Engineer: The target is haloacid dehalogenase type II from Alicyclobacillus.

Target sequence: MAAIVFDSYGTLFDIDALVPPIAECTGVATHEAKRIALSWRRQQLDYAWNSVLMNRFMDFDKVTEAALRFALCDAGLDEDQVQTVVPTLVQAHQTLPLFDDVRPTLATLSAQHKLLMLSNGTFRSLQTLTNTQGILFDFDYILSTEPIRTYKPARAAYQLVLDTLACEKSEVVYVSGNHWDVTGAKAFGFKAYWLNRTGRAADVIPPTPDGQITSLHALVELL

Starting minibinder: MIYIPLPKIPEGLPPAYLVVEKKDTSVFVKSIEAKNGRPFTVEEKYRYFNLNEDFILDELERLL

The two are predicted to dock like this:
Amino acid sequence: MAAIVFDSYGTLFDIDALVPPIAECTGVATHEAKRIALSWRRQQLDYAWNSVLMNRFMDFDKVTEAALRFALCDAGLDEDQVQTVVPTLVQAHQTLPLFDDVRPTLATLSAQHKLLMLSNGTFRSLQTLTNTQGILFDFDYILSTEPIRTYKPARAAYQLVLDTLACEKSEVVYVSGNHWDVTGAKAFGFKAYWLNRTGRAADVIPPTPDGQITSLHALVELL
Amino acid sequence: MIYIPLPKIPEGLPPAYLVVEKKDTSVFVKSIEAKNGRPFTVEEKYRYFNLNEDFILDELERLL
Repeated sequence: MAAIVFDSYGTLFDIDALVPPIAECTGVATHEAKRIALSWRRQQLDYAWNSVLMNRFMDFDKVTEAALRFALCDAGLDEDQVQTVVPTLVQAHQTLPLFDDVRPTLATLSAQHKLLMLSNGTFRSLQTLTNTQGILFDFDYILSTEPIRTYKPARAAYQLVLDTLACEKSEVVYVSGNHWDVTGAKAFGFKAYWLNRTGRAADVIPPTPDGQITSLHALVELL
Repeated sequence: MIYIPLPKIPEGLPPAYLVVEKKDTSVFVKSIEAKNGRPFTVEEKYRYFNLNEDFILDELERLL
């Protein structure tokens, strides 16, 4: 039976759930809070990848806070407003809810498959998130890239799966809502499905996903 | 497997271990188990984890 590896942020944990607390903390309208959340996520990935490229690794918790400070400042908040808001929103990022399809999917698949998480999140944050949401014990292994001081889509990140399971690439099915992560998993040699929850356009660079699904419910049928 | 005694005990439940597996550069929470062998439901395991969260996270980081 194949081992199933899930991405975390945007795949299992709903990062769009940050929009309401941003609006509440800052007092901005919802559409402005959406722009801040998008800026936060975009800058988070930019900082994470650049920290590796510059050989100045910064862990994902520090990256997350730095990206938040940038997004708030760029939206026009002054330094005092940023200082006031940051602790609340960092905490919101540590307590993200699951998408509705996650629990039933993990419960069904765990009967027949080993379940793994492979995430750019820090070890500490992943334990907190999975414990808070009650899915920690659904996983056989929760893998963070933190100990190897790099980020997906670096090949070393995906190698953690093989080193942990002592298995062949062909025995792994990878699932991610982040297209760049699907591309990285495919380039490494995993069979990979893109979880396109929002109906966005596919990225144009190869390699292409083995399939596209709109919810994790479809994964039960495929496996 | 590494068995780590949990310092805090939820009301009405026995003393327990955190069960951890260490592989190369990673550590993994595998289970929570009673010292007396009583099986725990998943809900009970989370009661131990929540009560001992900071201790557990600190111990896991120490083992990394």

Analyst: Every structure and outcome here is computed, and none has been confirmed by experiment.

Engineer: What does L to W at position 57 of the binder do?

Analyst: Predicted binding is essentially unchanged, so the starting design remains the incumbent. In the binder's helix, L57 rests against the target's R124 and Q127, and tryptophan also reaches F123. Losses elsewhere may offset that gain, including the salt bridge from binder D58 to target R124.

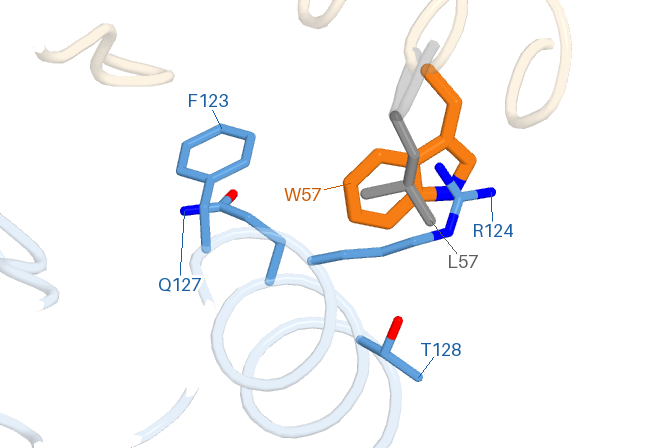
L to W at position 57 near target F123, R124, Q127 and T128, with the old side chain gray, the new one orange and target residues blue. Here and below, any dashes link polar atoms that lie close in one sampled model; some don't hold up in repeat predictions, and the text doesn't count them.

Engineer: What about F to H at position 49 with E to I at position 53?

Analyst: The pair scores level with the incumbent and is not kept. Histidine preserves the ring contact with target N131 and L136 and adds a hydrogen bond to N131. Position 53, in the same binder helix, only grazes the target with either residue.

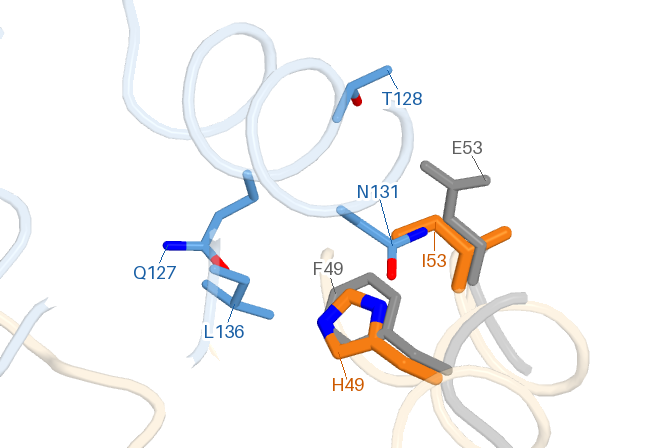
F to H at position 49 and E to I at position 53, with target Q127, T128, N131 and L136.

Engineer: And I to D at position 32?

Analyst: That is expected to be a far weaker binder. I32, on the binder's third strand, lies against target F137, and the variant cannot be placed reliably. A charged carboxylate probably makes a poor partner for that nonpolar ring.

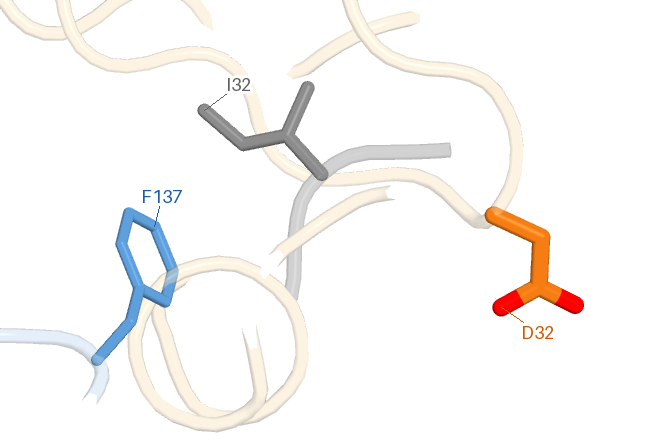
I to D at position 32, overlaid on the earlier pose beside target F137.

Engineer: How about F to L at position 28 with F to V at position 49?

Analyst: Predicted binding is reduced. Binder F28 spans target Y141, I142, L143 and T164, while leucine reaches only Y141 and I142. V49 retains N131 and L136 and adds target F137, which binder I32 no longer meets. Smaller side chains may cover the surface less well, but neither mutation is isolated.

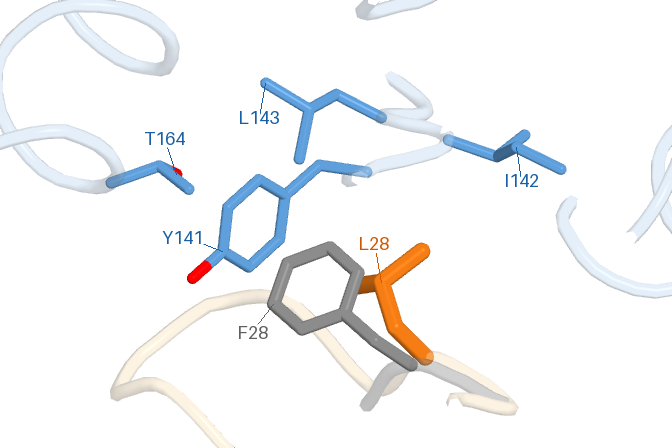
F to L at position 28, with target Y141, I142, L143 and T164.

Engineer: Suppose F to L at position 28 comes with K to R at position 23?

Analyst: The calculation strongly disfavors that pair. Arginine, on the binder's second strand, keeps lysine's hydrogen bonds to target Y141 and the T164 backbone but packs only against Y141, losing T164. L28 now meets just D140 and Y141, and binder K30 loses its hydrogen bond to the target's D140 backbone. Both trials with L28 fare poorly, which suggests the ring matters without proving it.

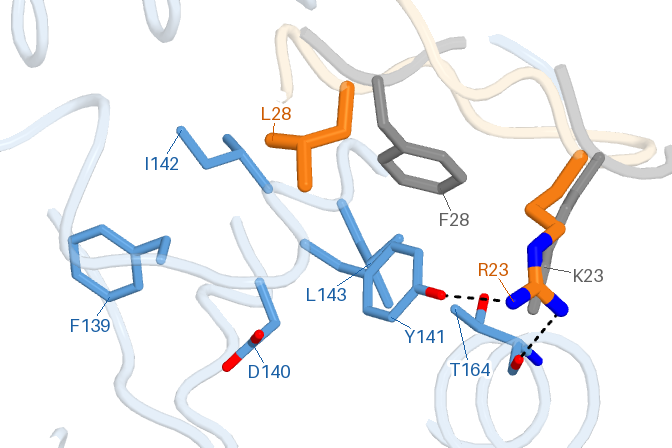
F to L at position 28 and K to R at position 23, with target F139 through L143 and T164.

Engineer: What happens with L to F at position 60?

Analyst: It is predicted to impair binding severely. Both residues sit against target F123 and Q127 from the binder's helix, so the contacts don't explain the drop. The rigid ring may simply fit less well.

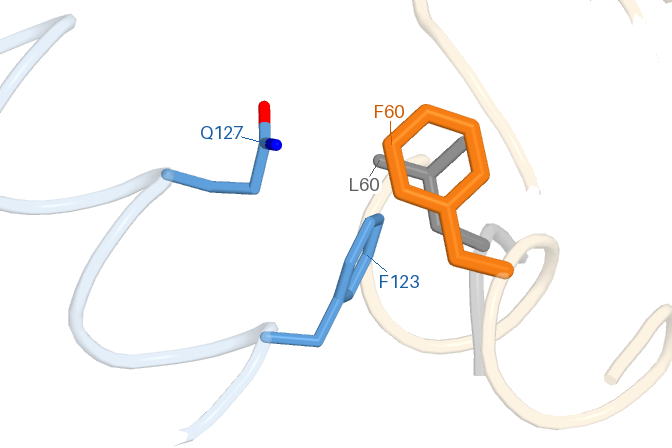
L to F at position 60, with target F123 and Q127.

Engineer: And K to L at position 45?

Analyst: It scores far below the incumbent. K45, also in the binder's helix, lies against target F137, and leucine yields no dependable complex. Lysine's long chain or its charge may suit that ring in a way that hydrophobicity alone cannot replace.

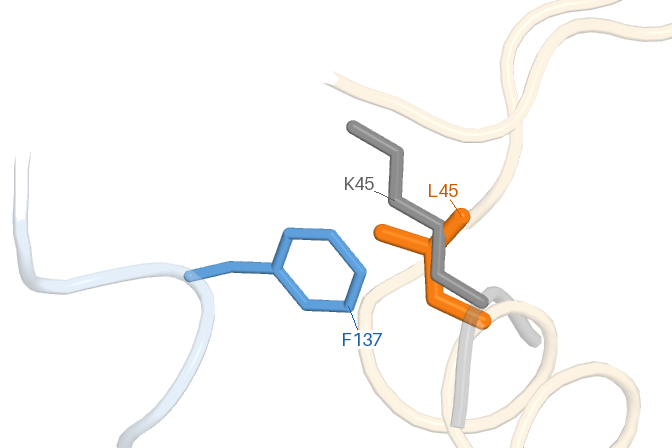
K to L at position 45, overlaid on the earlier pose beside target F137.

Engineer: What does K to L at position 30 do?

Analyst: Predicted binding is reduced. From the third strand, binder K30 hydrogen bonds to the backbone of target D140. Leucine loses that bond and only brushes F137, so this site seems to need a polar link.

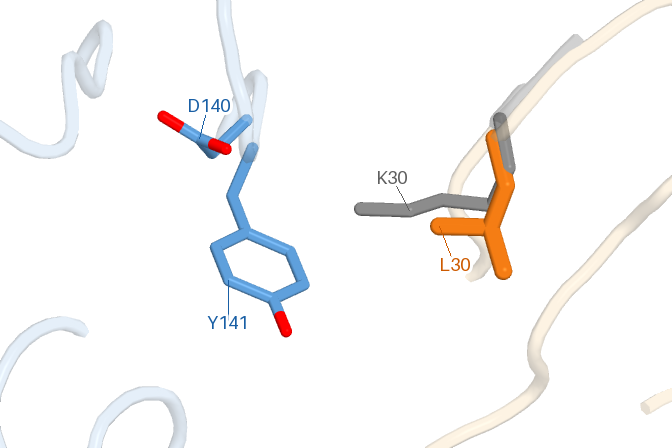
K to L at position 30, with target D140 and Y141.

Engineer: And K to F at position 30?

Analyst: That is expected to be a much weaker binder. The D140 bond disappears again, the ring ends up against target Q127, and binder V29 leaves target L136 and F137. This suggests that the strand has been displaced.

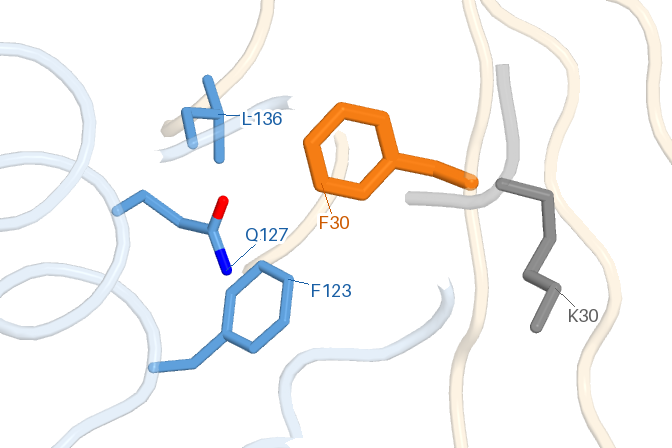
K to F at position 30, with the old binder overlaid on the new pose near target F123, Q127 and L136.

Engineer: What about S to I at position 31?

Analyst: The calculation heavily disfavors it. S31, on the same strand, has only glancing contact with target F137, yet isoleucine leaves the binder's placement uncertain. Perhaps there is little room, or the hydroxyl helps the fold.

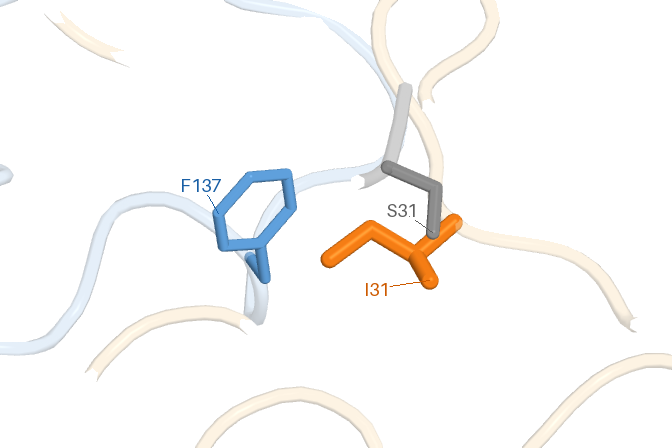
S to I at position 31, with target F137.

Engineer: How does S to Y at position 31 fare alongside K to L at position 45?

Analyst: Predicted binding is greatly reduced, with no trustworthy arrangement against the target. Both original residues neighbor target F137. L45 alone already has this effect, so the trial says little about tyrosine.

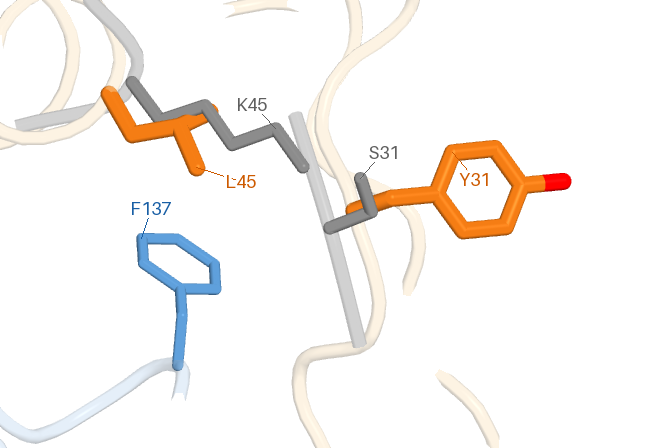
S to Y at position 31 and K to L at position 45, overlaid on the earlier pose beside target F137.

Engineer: What about F to L at position 40 with D to E at position 58?

Analyst: The pair is predicted to improve binding, and both mutations enter the incumbent. Position 40, in a binder loop, makes no consistent target contact with either residue, while E58 gives up the salt bridge that D58 makes with target R124. The contacts don't explain the gain, and neither mutation can be credited alone.

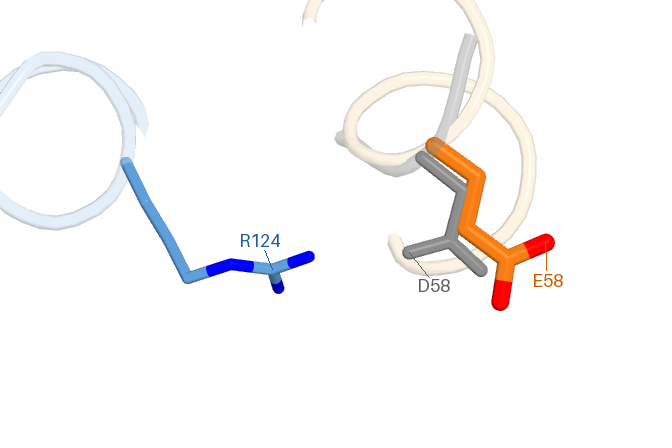
D to E at position 58, with target R124.

Engineer: And D to S at position 24?

Analyst: It scores above the incumbent and is carried forward. D24, in a binder loop, has no lasting contact with the target, whereas serine settles against target D163. Removing a negative charge plausibly lets the loop approach that acidic residue.

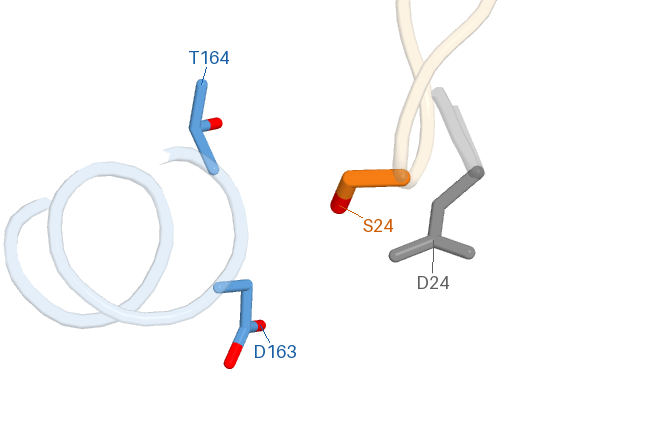
D to S at position 24, with target D163 and T164.

Engineer: What comes of F to W at position 49 with L to Y at position 64?

Analyst: Together they are predicted to impair binding sharply. W49 keeps target N131 and L136, and Y64, at the binder's end, adds target P147 to its F123 contact. However, binder V27 loses target F123 and binder L60 loses target Q127. The extra bulk may push these neighbors away, though either mutation could be responsible.

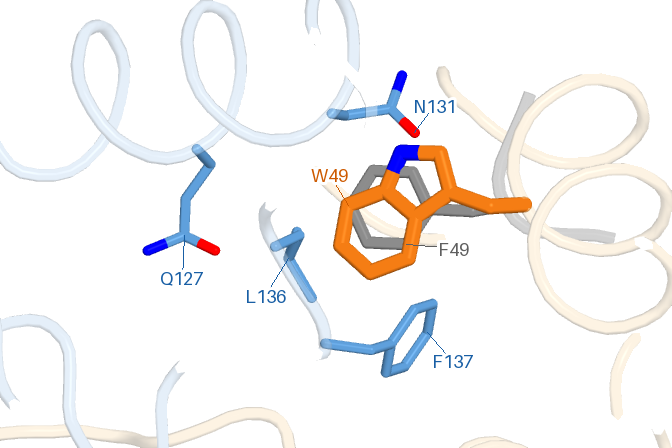
F to W at position 49, with target Q127, N131, L136 and F137.

Engineer: How about I to V at position 9?

Analyst: Predicted binding is about the same, and the incumbent stands. Neither residue in this binder loop engages the target, which may be why trimming a methyl group matters little.

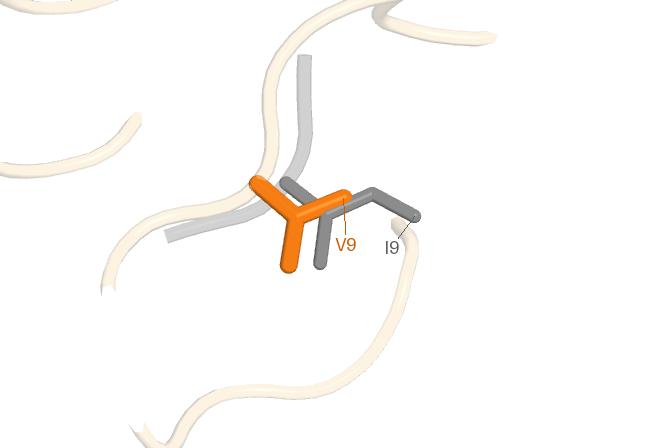
I to V at position 9, with no target residue close enough to draw.

Engineer: And N to D at position 36?

Analyst: The calculation is indifferent, so N36 stays. This binder loop position is also clear of the target before and after, and the added charge appears to be tolerated.

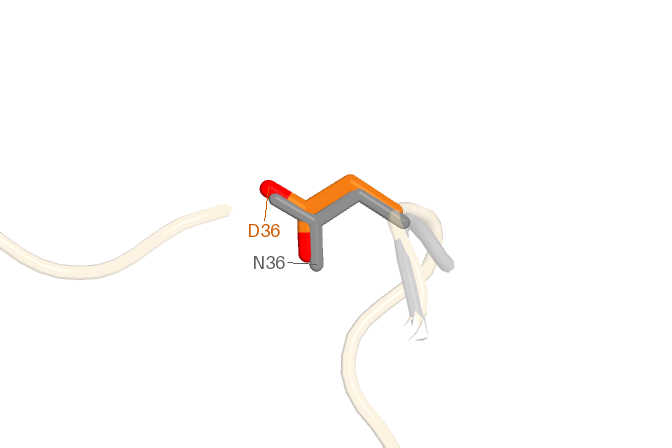
N to D at position 36, with no target residue near enough to show.

Engineer: What does S to G at position 26 do?

Analyst: The variant is expected to be a stronger binder and becomes the incumbent. S26, on the third strand, only skims target F123, and glycine loses even that. But binder T25 now nestles against target L160, D163 and T164 and hydrogen bonds to T164, while binder K23 gives up its bond to target Y141. Glycine's backbone freedom probably lets the adjoining loop settle onto that target helix.

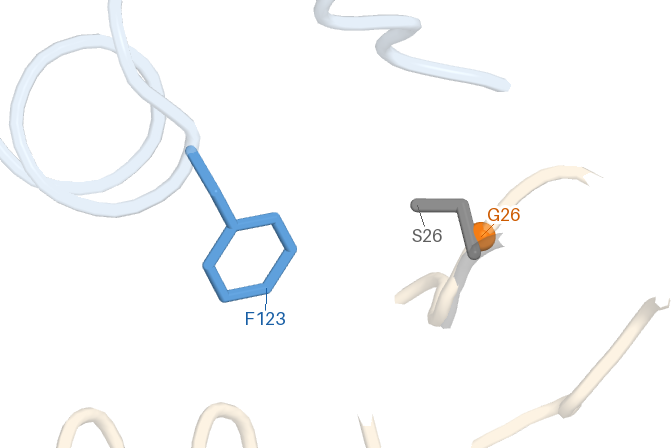
S to G at position 26, with target F123.

Engineer: What about T to N at position 25 with K to F at position 30?

Analyst: That scores far below the incumbent. N25 keeps the hydrogen bond to target T164 and adds one to the L160 backbone, but its packing narrows to L160. F30 loses the D140 bond, and binder V27 comes away from target F123. F30 is damaging by itself in the earlier trial, so it is the likelier cause, leaving asparagine's effect unclear.

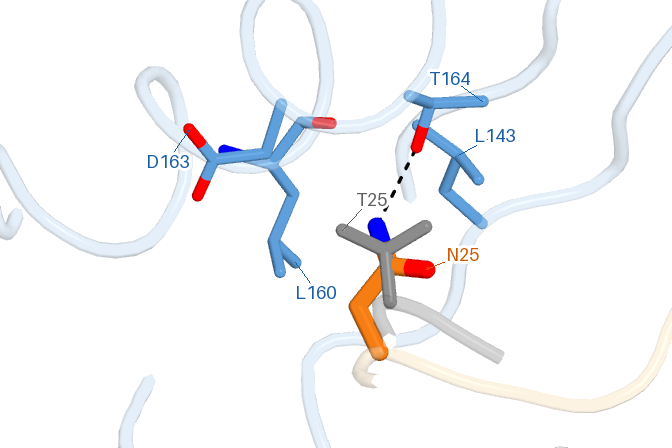
T to N at position 25, with target L143, L160, D163 and T164.

Engineer: Which design comes out best overall?

Analyst: The one carrying D to S at position 24, S to G at position 26, F to L at position 40 and D to E at position 58. It scores far above the start, and its interface is predicted with confidence.

Final sequence: MIYIPLPKIPEGLPPAYLVVEKKSTGVFVKSIEAKNGRPLTVEEKYRYFNLNEDFILEELERLL

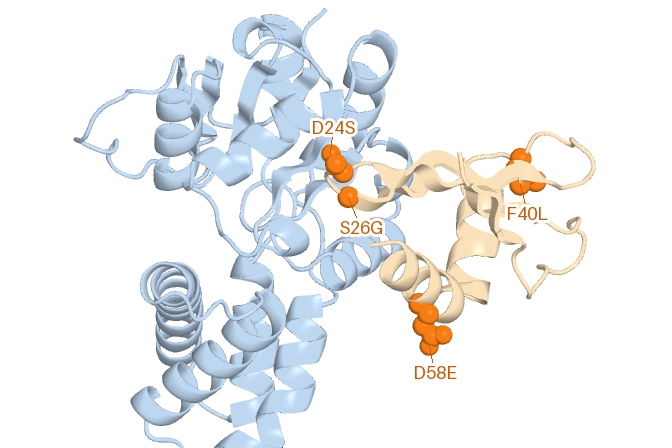
The final complex, with the target pale blue, the binder pale orange and side chains that differ from the start as orange spheres.

Engineer: So what does this target want from a binder?

Analyst: The predictions favor closely fitted nonpolar surfaces held by polar links. Around target L136 and F137, they favor binder V29, I32 and the long K45, with Y46 hydrogen bonding to the target backbone from G134 to F137. Beside target N131, the binder offers a hydrogen bond from N50 and a ring at 49, where histidine also appears tolerated.

Along the target's strand, binder F28 covers Y141 through L143, E21 and K23 engage Y141, and K30 bonds to the D140 backbone. Target F123 takes aliphatic side chains from binder V27, L60 and L64, while target R124 meets binder L57 and forms a salt bridge with E61. Near target D163 and T164, the calculation favors a small neutral residue at 24 and glycine at 26, with T25 making the hydrogen bond.

The predictions argue against leucine or phenylalanine at 30, isoleucine at 31, aspartate at 32, leucine at 45 and phenylalanine at 60. Shrinking F28 and enlarging 49 and 64 also look unfavorable, though that evidence comes only from paired mutations.